The starting design is a nanobody (VHH) of 121 residues, set against a largely helical patch of holo-[acyl-carrier-protein] synthase from Eubacteriales.

Target sequence: MIRGIGIDLLETERIRAALERPGFREKYYTAAELALSPRQLANNFAVKEAVAKAFGFGFRYFGPVEIEVLRDAAGKPYVRLHGRAGKMALRLRIKKVHVSLSDTERHIMAAAVMER

Starting nanobody: QVQLVESGGGLVQAGGSLRLSCAASGFTSSILSYWWYRQAPGKEREWVAAITVSSGSTWYADSVKGRFTISRDNAKNTVYLQMNSLKPEDTAVYYCNVIKKRSKLYAESYWGQGTQVTVSA

The two are predicted to dock like this:
């Protein structure tokens, strides 16, 4: 059963501008994420936004750092939920969060589907 | 105890080259990435280049791509910025920024005091 769907489309330049702000990286990304490439960090930003939209509450109850986006051995993005985001997923009986992304030089699109 | 020491700045004619370095010391946990930022007079700080420690992946601002090269020496905890074909618009204070692991989940960053680069026409 689908609990929620989120889509985020953004310009890569928006992420470049955000990375210029002091503290942004530490606020948005886990230590494991910050070992990823800068391009993967930009893609992760869009995935976090899509997951927040799939919840339906944005970042009202948890921060973006609590939505960790990593890559498996095949390079496929996957999500780990921490802290309050993890607790919210349990309350909503969410069993899986599926994510996908596509990007060009100037745009990033991410999708998130929550499954009960 | 944590210390970042930038060096290599100075005055250079347009078309010239400089090599910046930033030596990190006093770190008790793994450095994850190195970033260079710059701030020109009257402008906001902007990122210039970044390199990850584990993969060596690099990223450059469009304004410096093809002219600047970031590299690192993990054994010395040092990052470099080779700046070629310098333009007057590259004049700025250049800052080293180090991202390190703070805990299992979280990271933190440290800033150097900056090094002045001045490119004369």
């Amino acid at each position: 059963m689908i609990r929620g769907i989120g889509i985020d489309l953004l310009e890569t330049e928006r992420i470049r501008a955000a990375l210029e702000r002091p503290g942004f990286r530490e606020k948005y990304y886990t230590a494991a994420e910050l070992a990823l490439s800068p391009r993967q960090l930009a893609n992760n930003f869009a995935v976090k936004e899509a997951v927040a939209k799939a919840f339906g509450f944005g970042f009202r109850y948890f921060g973006p750092v609590e939505i960790e986006v990593l890559r498996d051995a095949a390079g496929k993005p996957y999500v780990r939920l921490h802290g309050r985001a993890g607790k919210m997923a349990l309350r909503l009986r969410i069993k899986k969060v599926h994510v996908s992304l596509s990007d060009t030089e100037r745009h990033i699109m991410a999708a998130a589907v929550m499954e009960r | 105890q944590v210390q970042l020491v930038e060096s290599g700045g100075g005055l250079v004619q347009a078309g010239g080259s400089l090599r910046l370095s930033c030596a990190a010391s006093g770190f008790t946990s793994s450095i994850l990435s190195y970033w260079w930022y710059r701030q020109a007079p009257g402008k906001e700080r902007e990122w210039v280049a970044a390199i990850t420690v584990s993969s060596g992946s690099t990223w450059y601002a469009d304004s410096v791509k093809g002219r600047f090269t970031i590299s690192r020496d993990n054994a010395k905890n040092t990052v470099y910025l080779q700046m070629n074909s310098l333009k007057p618009e590259d004049t700025a204070v250049y800052y080293c920024n180090v991202i390190k692991k703070r805990s299992k989940l979280y990271a933190e960053s440290y800033w150097g005091q900056g090094t002045q680069v001045t490119v004369s026409a």

Residues are numbered sequentially along each chain, not by an antibody scheme. All structures and changes in binding are computed predictions, with no measurement to confirm them.

The binder's aromatic W35, Y37, W47 and W59 cover the surface around target L19, E20, R25 and P38, while its L32 and I99 meet target L34. In CDR3, N97 and S109 hydrogen-bond to target R25 and E26 respectively, and Y106 rests on target V65. Each variant is made from the best design so far, called the parent, and compared with it.

## Variant 1: position 105

Q: What does L to I at position 105, in CDR3, do?

A: Predicted affinity is essentially unchanged, so the parent stays. Both isomers touch target T30 and H82 and share a backbone hydrogen bond with target A31, so moving the branch appears to cost little.

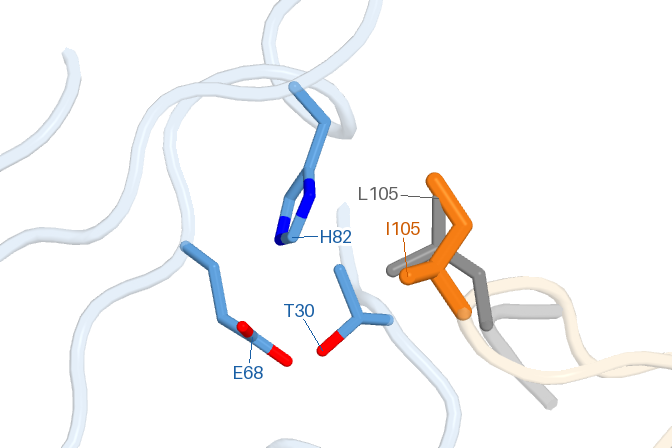
L to I at position 105 near target T30, E68 and H82, with the old side chain gray, the new one orange and target residues blue. Only one of the repeated predictions is pictured each time, with dashes for its possible hydrogen bonds; the text follows the consensus of the predictions, so the two can differ.

## Variant 2: positions 97 and 105

Q: What follows from N to E at position 97 with L to T at position 105, both in CDR3?

A: Predicted affinity is far lower. In the parent, these residues hydrogen-bond to target R25 and A31. The variant cannot be placed reliably on the target, so its contacts are unknown and neither substitution can be singled out.

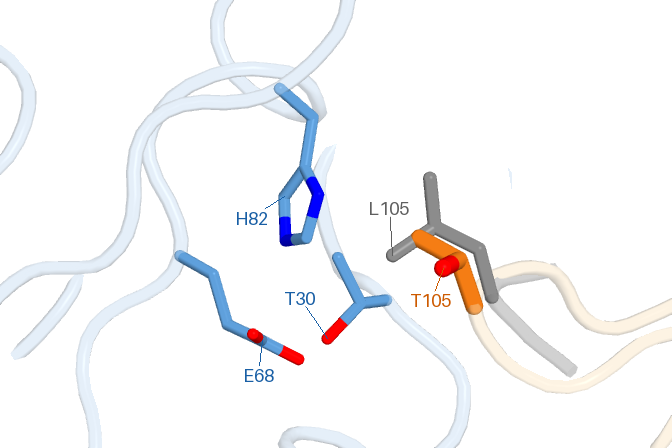
L to T at position 105, with target T30, E68 and H82.

## Variant 3: position 59

Q: How does W to I at position 59, in CDR2, fare?

A: It has lower predicted affinity. Tryptophan spans target L19 and P38, whereas isoleucine reaches only P38. The smaller side chain probably covers too little of this nonpolar surface.

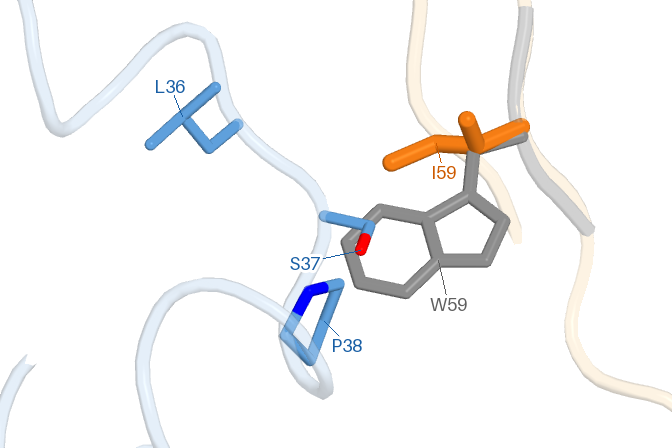
W to I at position 59 near target L36, S37 and P38, with the parent overlaid on the new pose.

## Variant 4: position 109

Q: What happens with S to M at position 109, in CDR3?

A: Predicted affinity is lower. Methionine lies against target R25, E26 and L34, but serine's hydrogen bonds to E26 are gone. The added packing, here and at binder W47 and W59, apparently cannot replace them.

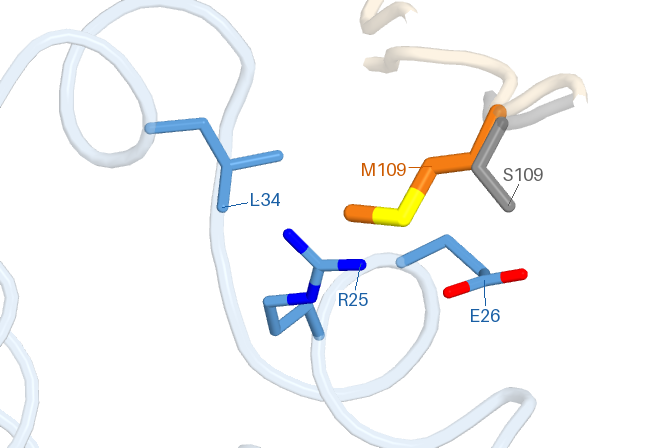
S to M at position 109, with target R25, E26 and L34.

## Variant 5: position 33

Q: What does S to V at position 33, in CDR1, do?

A: Predicted affinity is higher, and this variant becomes the parent. Serine only grazes target L34, and valine grazes both L34 and A35. Elsewhere, binder Y37 gains a hydrogen bond to target R25, and binder W47 and T52 meet target P38 and A35 respectively, though binder L105 leaves target T30. Valine may act indirectly, by adjusting how the binding face sits.

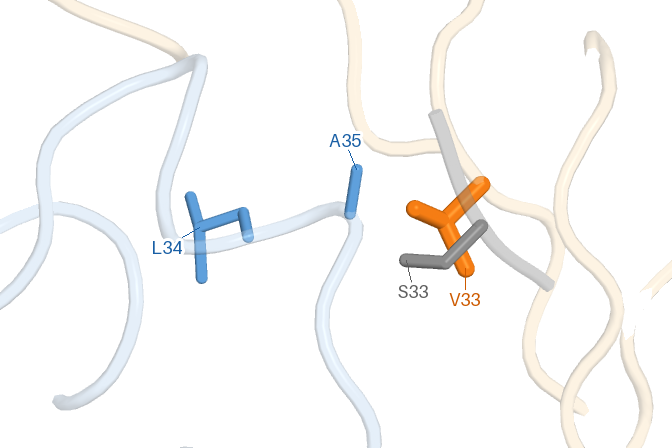
S to V at position 33, with target L34 and A35.

## Variant 6: position 29

Q: How does S to K at position 29, in CDR1, compare?

A: Predicted affinity stays about level, and serine is kept. Neither residue has a lasting contact with the target. A new contact between binder W35 and target P38 brings no evident benefit.

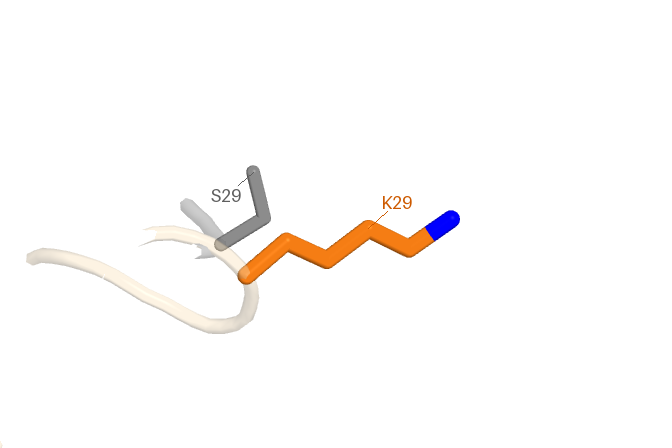
S to K at position 29, with no target residue near enough to draw.

## Variant 7: position 109

Q: What comes of S to D at position 109?

A: The result is a far lower predicted affinity. No dependable pose emerges, so the new contacts are unknown. Since serine hydrogen-bonds to target E26, repulsion between aspartate and that glutamate is a plausible cause.

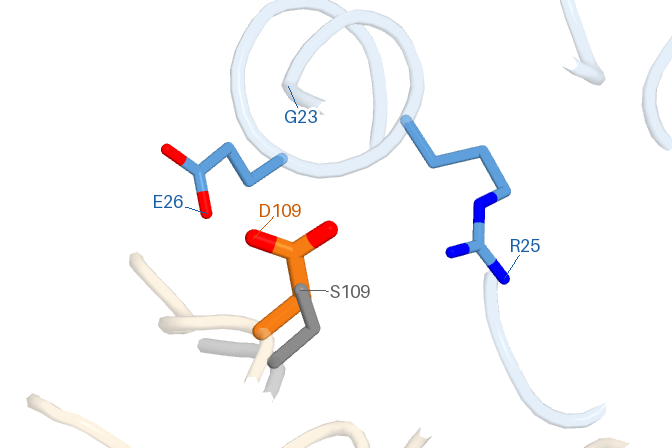
S to D at position 109, with target G23, R25 and E26.

## Variant 8: position 106

Q: What is the effect of Y to R at position 106, in CDR3?

A: There is little change in predicted affinity, and tyrosine stays. Arginine's long side chain preserves the contact with target V65. It also hydrogen-bonds to the backbone of target E26, without apparent gain.

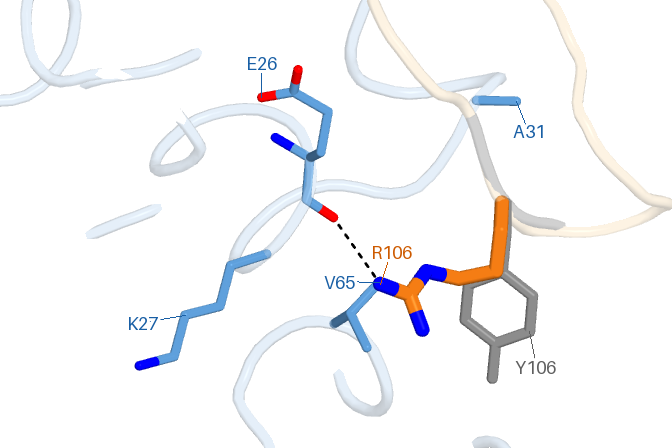
Y to R at position 106, with target E26, K27, A31 and V65.

## Variant 9: position 99

Q: How does I to V at position 99, in CDR3, fare?

A: Predicted affinity is about the same, so the parent is kept. Valine still reaches target L34, which suggests that isoleucine's extra carbon is dispensable. Binder S109 also picks up a hydrogen bond to target R25.

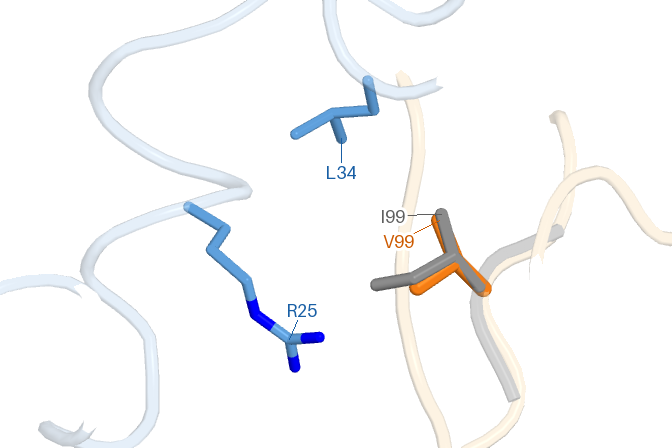
I to V at position 99, with target R25 and L34.

## Variant 10: positions 104 and 107

Q: What happens with K to P at position 104 and A to L at position 107, both in CDR3?

A: Together they give a far lower predicted affinity. In the parent, K104 brushes target A31 and A107 sits against it, but the variant has no trustworthy pose. Proline could distort the loop or leucine could crowd A31, and these possibilities cannot be separated.

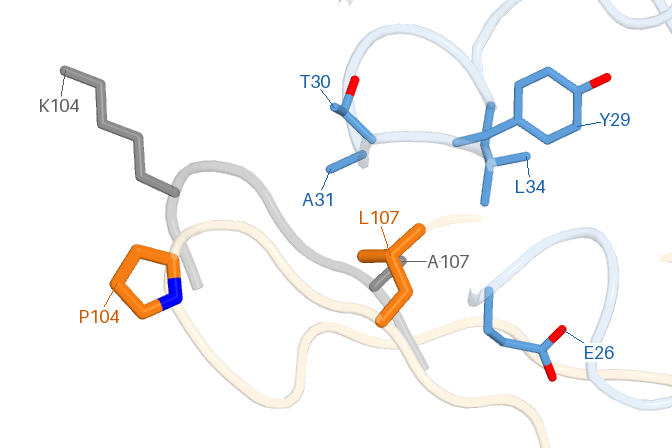
K to P at position 104 and A to L at position 107, with target E26, Y29, T30, A31 and L34.

## Variant 11: positions 30 and 52

Q: What follows from S to N at position 30, in CDR1, with T to N at position 52, in CDR2?

A: The pair has higher predicted affinity, and both substitutions pass into the new parent. Position 30 has no steady target contact before or after. Where T52 leaned on target A35, N52 hydrogen-bonds to its backbone, and binder W35 shifts from target R25 to P38. The new bond is a plausible contributor, though neither substitution is tested alone.

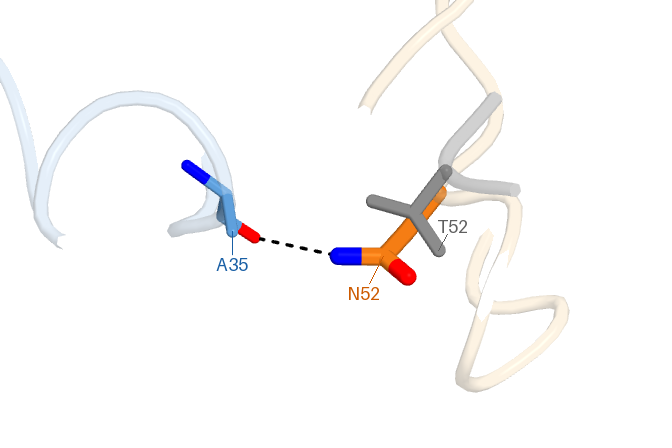
T to N at position 52, with target A35.

## Variant 12: positions 52 and 109

Q: What do N to D at position 52 and S to A at position 109 do?

A: Predicted affinity is much lower. Aspartate touches target A35 without asparagine's bond to its backbone. Alanine, lacking serine's hydroxyl, loses the bond to target E26 and only skims it and R25. Either loss, or both, could be responsible.

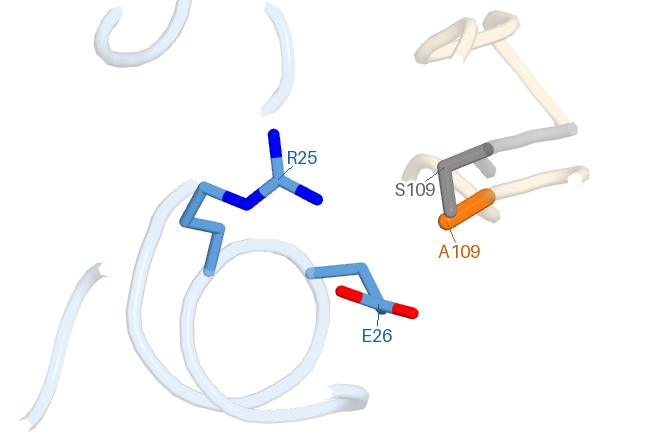
S to A at position 109, with target R25 and E26.

## Variant 13: position 52

Q: What comes of N to I at position 52?

A: This variant is far lower in predicted affinity. Isoleucine contacts target A35, but its side chain cannot hydrogen-bond. Binder W35 and W59 also lose target P38 and L36 respectively, so asparagine's bond may help seat the surrounding face.

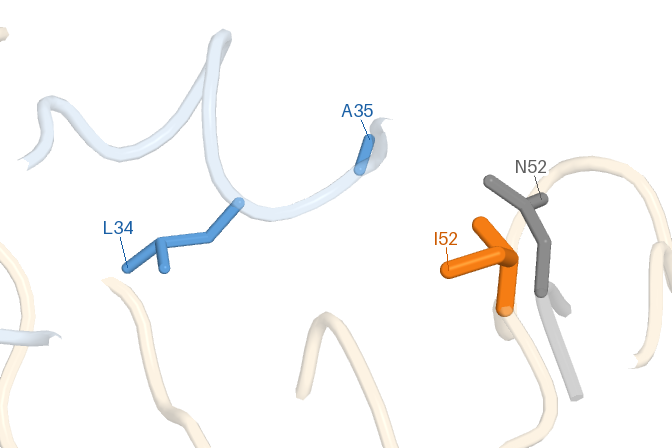
N to I at position 52, with target L34 and A35.

## Variant 14: position 97

Q: How does N to D at position 97 compare?

A: Predicted affinity is lower, even though the hydrogen bond to target R25 becomes a salt bridge. Binder Y37 loses its packing against R25, while binder W35 gains target R25 and L41. The contacts do not clearly explain the result, but stripping water from a charged group may cost more than the bridge returns.

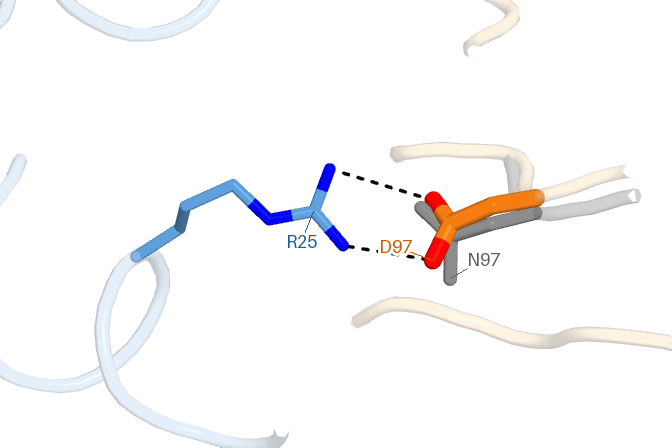
N to D at position 97, with target R25.

## Variant 15: position 106

Q: What does Y to I at position 106 do?

A: It lowers predicted affinity. Isoleucine loses target V65, perhaps because it lacks the reach of tyrosine or arginine. The loop's other contacts shift too: binder A107 leaves target A31, and the backbone bond to A31 passes from binder L105 to K104.

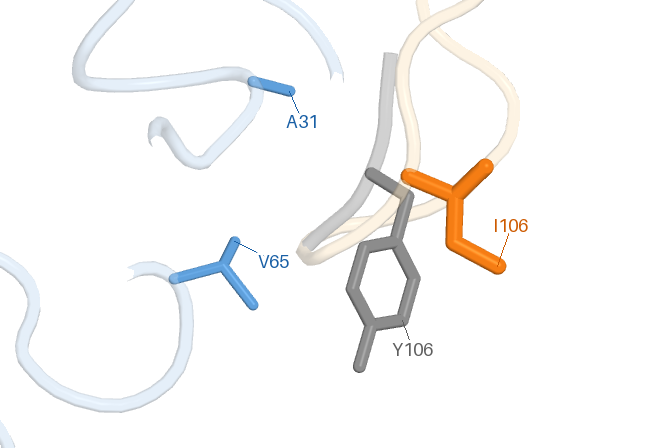
Y to I at position 106, with target A31 and V65.

## Variant 16: positions 101 and 103

Q: What happens with K to F at position 101 and S to G at position 103, both in CDR3?

A: Predicted affinity ends up far lower. Both original residues only brush target A31. Phenylalanine lies against target T30, A31 and L34, and glycine makes no steady contact, while binder L32 and W35 lose target A31 and P38 respectively. The ring may displace its neighbours or glycine may loosen the loop, but neither effect is isolated.

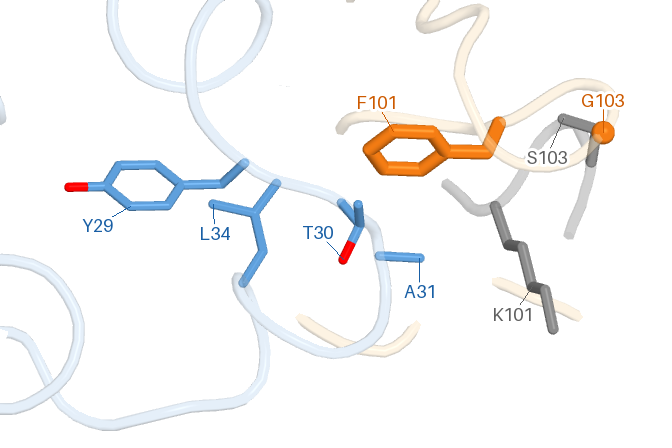
K to F at position 101 and S to G at position 103 near target Y29, T30, A31 and L34, with the parent overlaid on the new pose.

## Variant 17: position 105

Q: What is the effect of L to W at position 105?

A: Predicted affinity hardly moves, and leucine stays. Tryptophan keeps the backbone bond to target A31 and the contact with target H82, and adds target E68. There seems to be room for bulk here, but little reward.

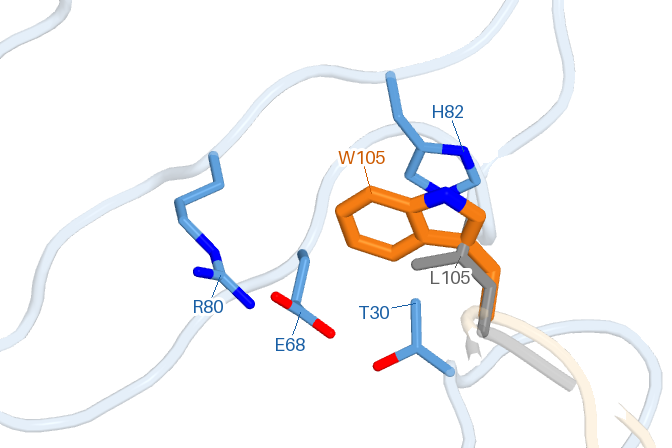
L to W at position 105, with target T30, E68, R80 and H82.

## Variant 18: position 59

Q: How does W to L at position 59 fare?

A: Its predicted affinity is much lower. In this parent, tryptophan stretches across target L36, S37 and P38, whereas leucine retains only S37. As with isoleucine, an aliphatic side chain seems unable to replace the broad ring.

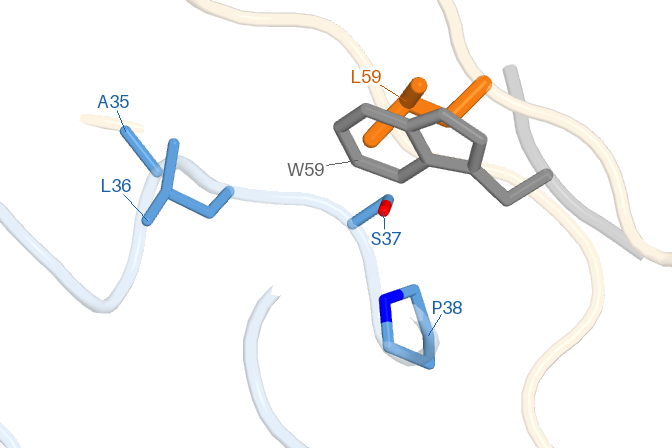
W to L at position 59, with target A35, L36, S37 and P38.

## The resulting design

The best design is variant 11, with far higher predicted affinity than the start. It carries S to N at position 30, S to V at position 33 and T to N at position 52.

Final nanobody: QVQLVESGGGLVQAGGSLRLSCAASGFTSNILVYWWYRQAPGKEREWVAAINVSSGSTWYADSVKGRFTISRDNAKNTVYLQMNSLKPEDTAVYYCNVIKKRSKLYAESYWGQGTQVTVSA

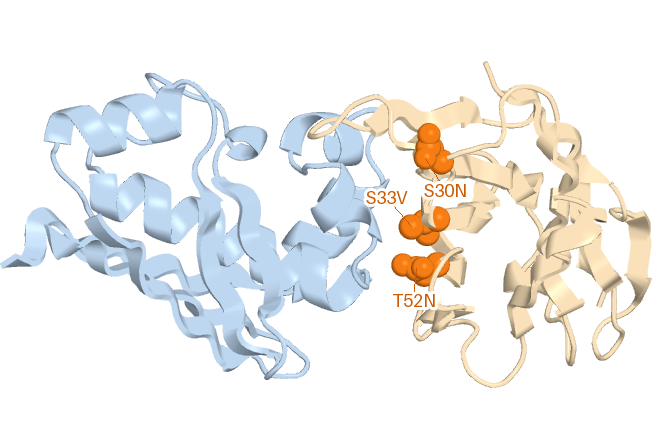
The whole final complex, with the target pale blue, the binder pale orange and side chains that differ from the start as orange spheres.

The predictions favor small, neutral hydrogen-bonding side chains on the binder: N52 for the backbone of target A35, N97 for target R25 and S109 for target E26. They also favor valine at binder position 33, a broad tryptophan at 59 over target L36 to P38, and a side chain at 106 long enough to reach target V65. Binder L32, W35, Y37 and W47 add to the modelled interface, but are never varied.

Binder position 105 accepts leucine, isoleucine or tryptophan, each keeping the backbone bond to target A31, and position 99 accepts isoleucine or valine. The predictions disfavor aspartate at 97 or 109, nonpolar replacements at 52 or 109, and smaller aliphatic residues at 59. They also suggest caution over adding bulk at 101 or 107 alongside glycine or proline in CDR3, although that evidence comes only from paired substitutions.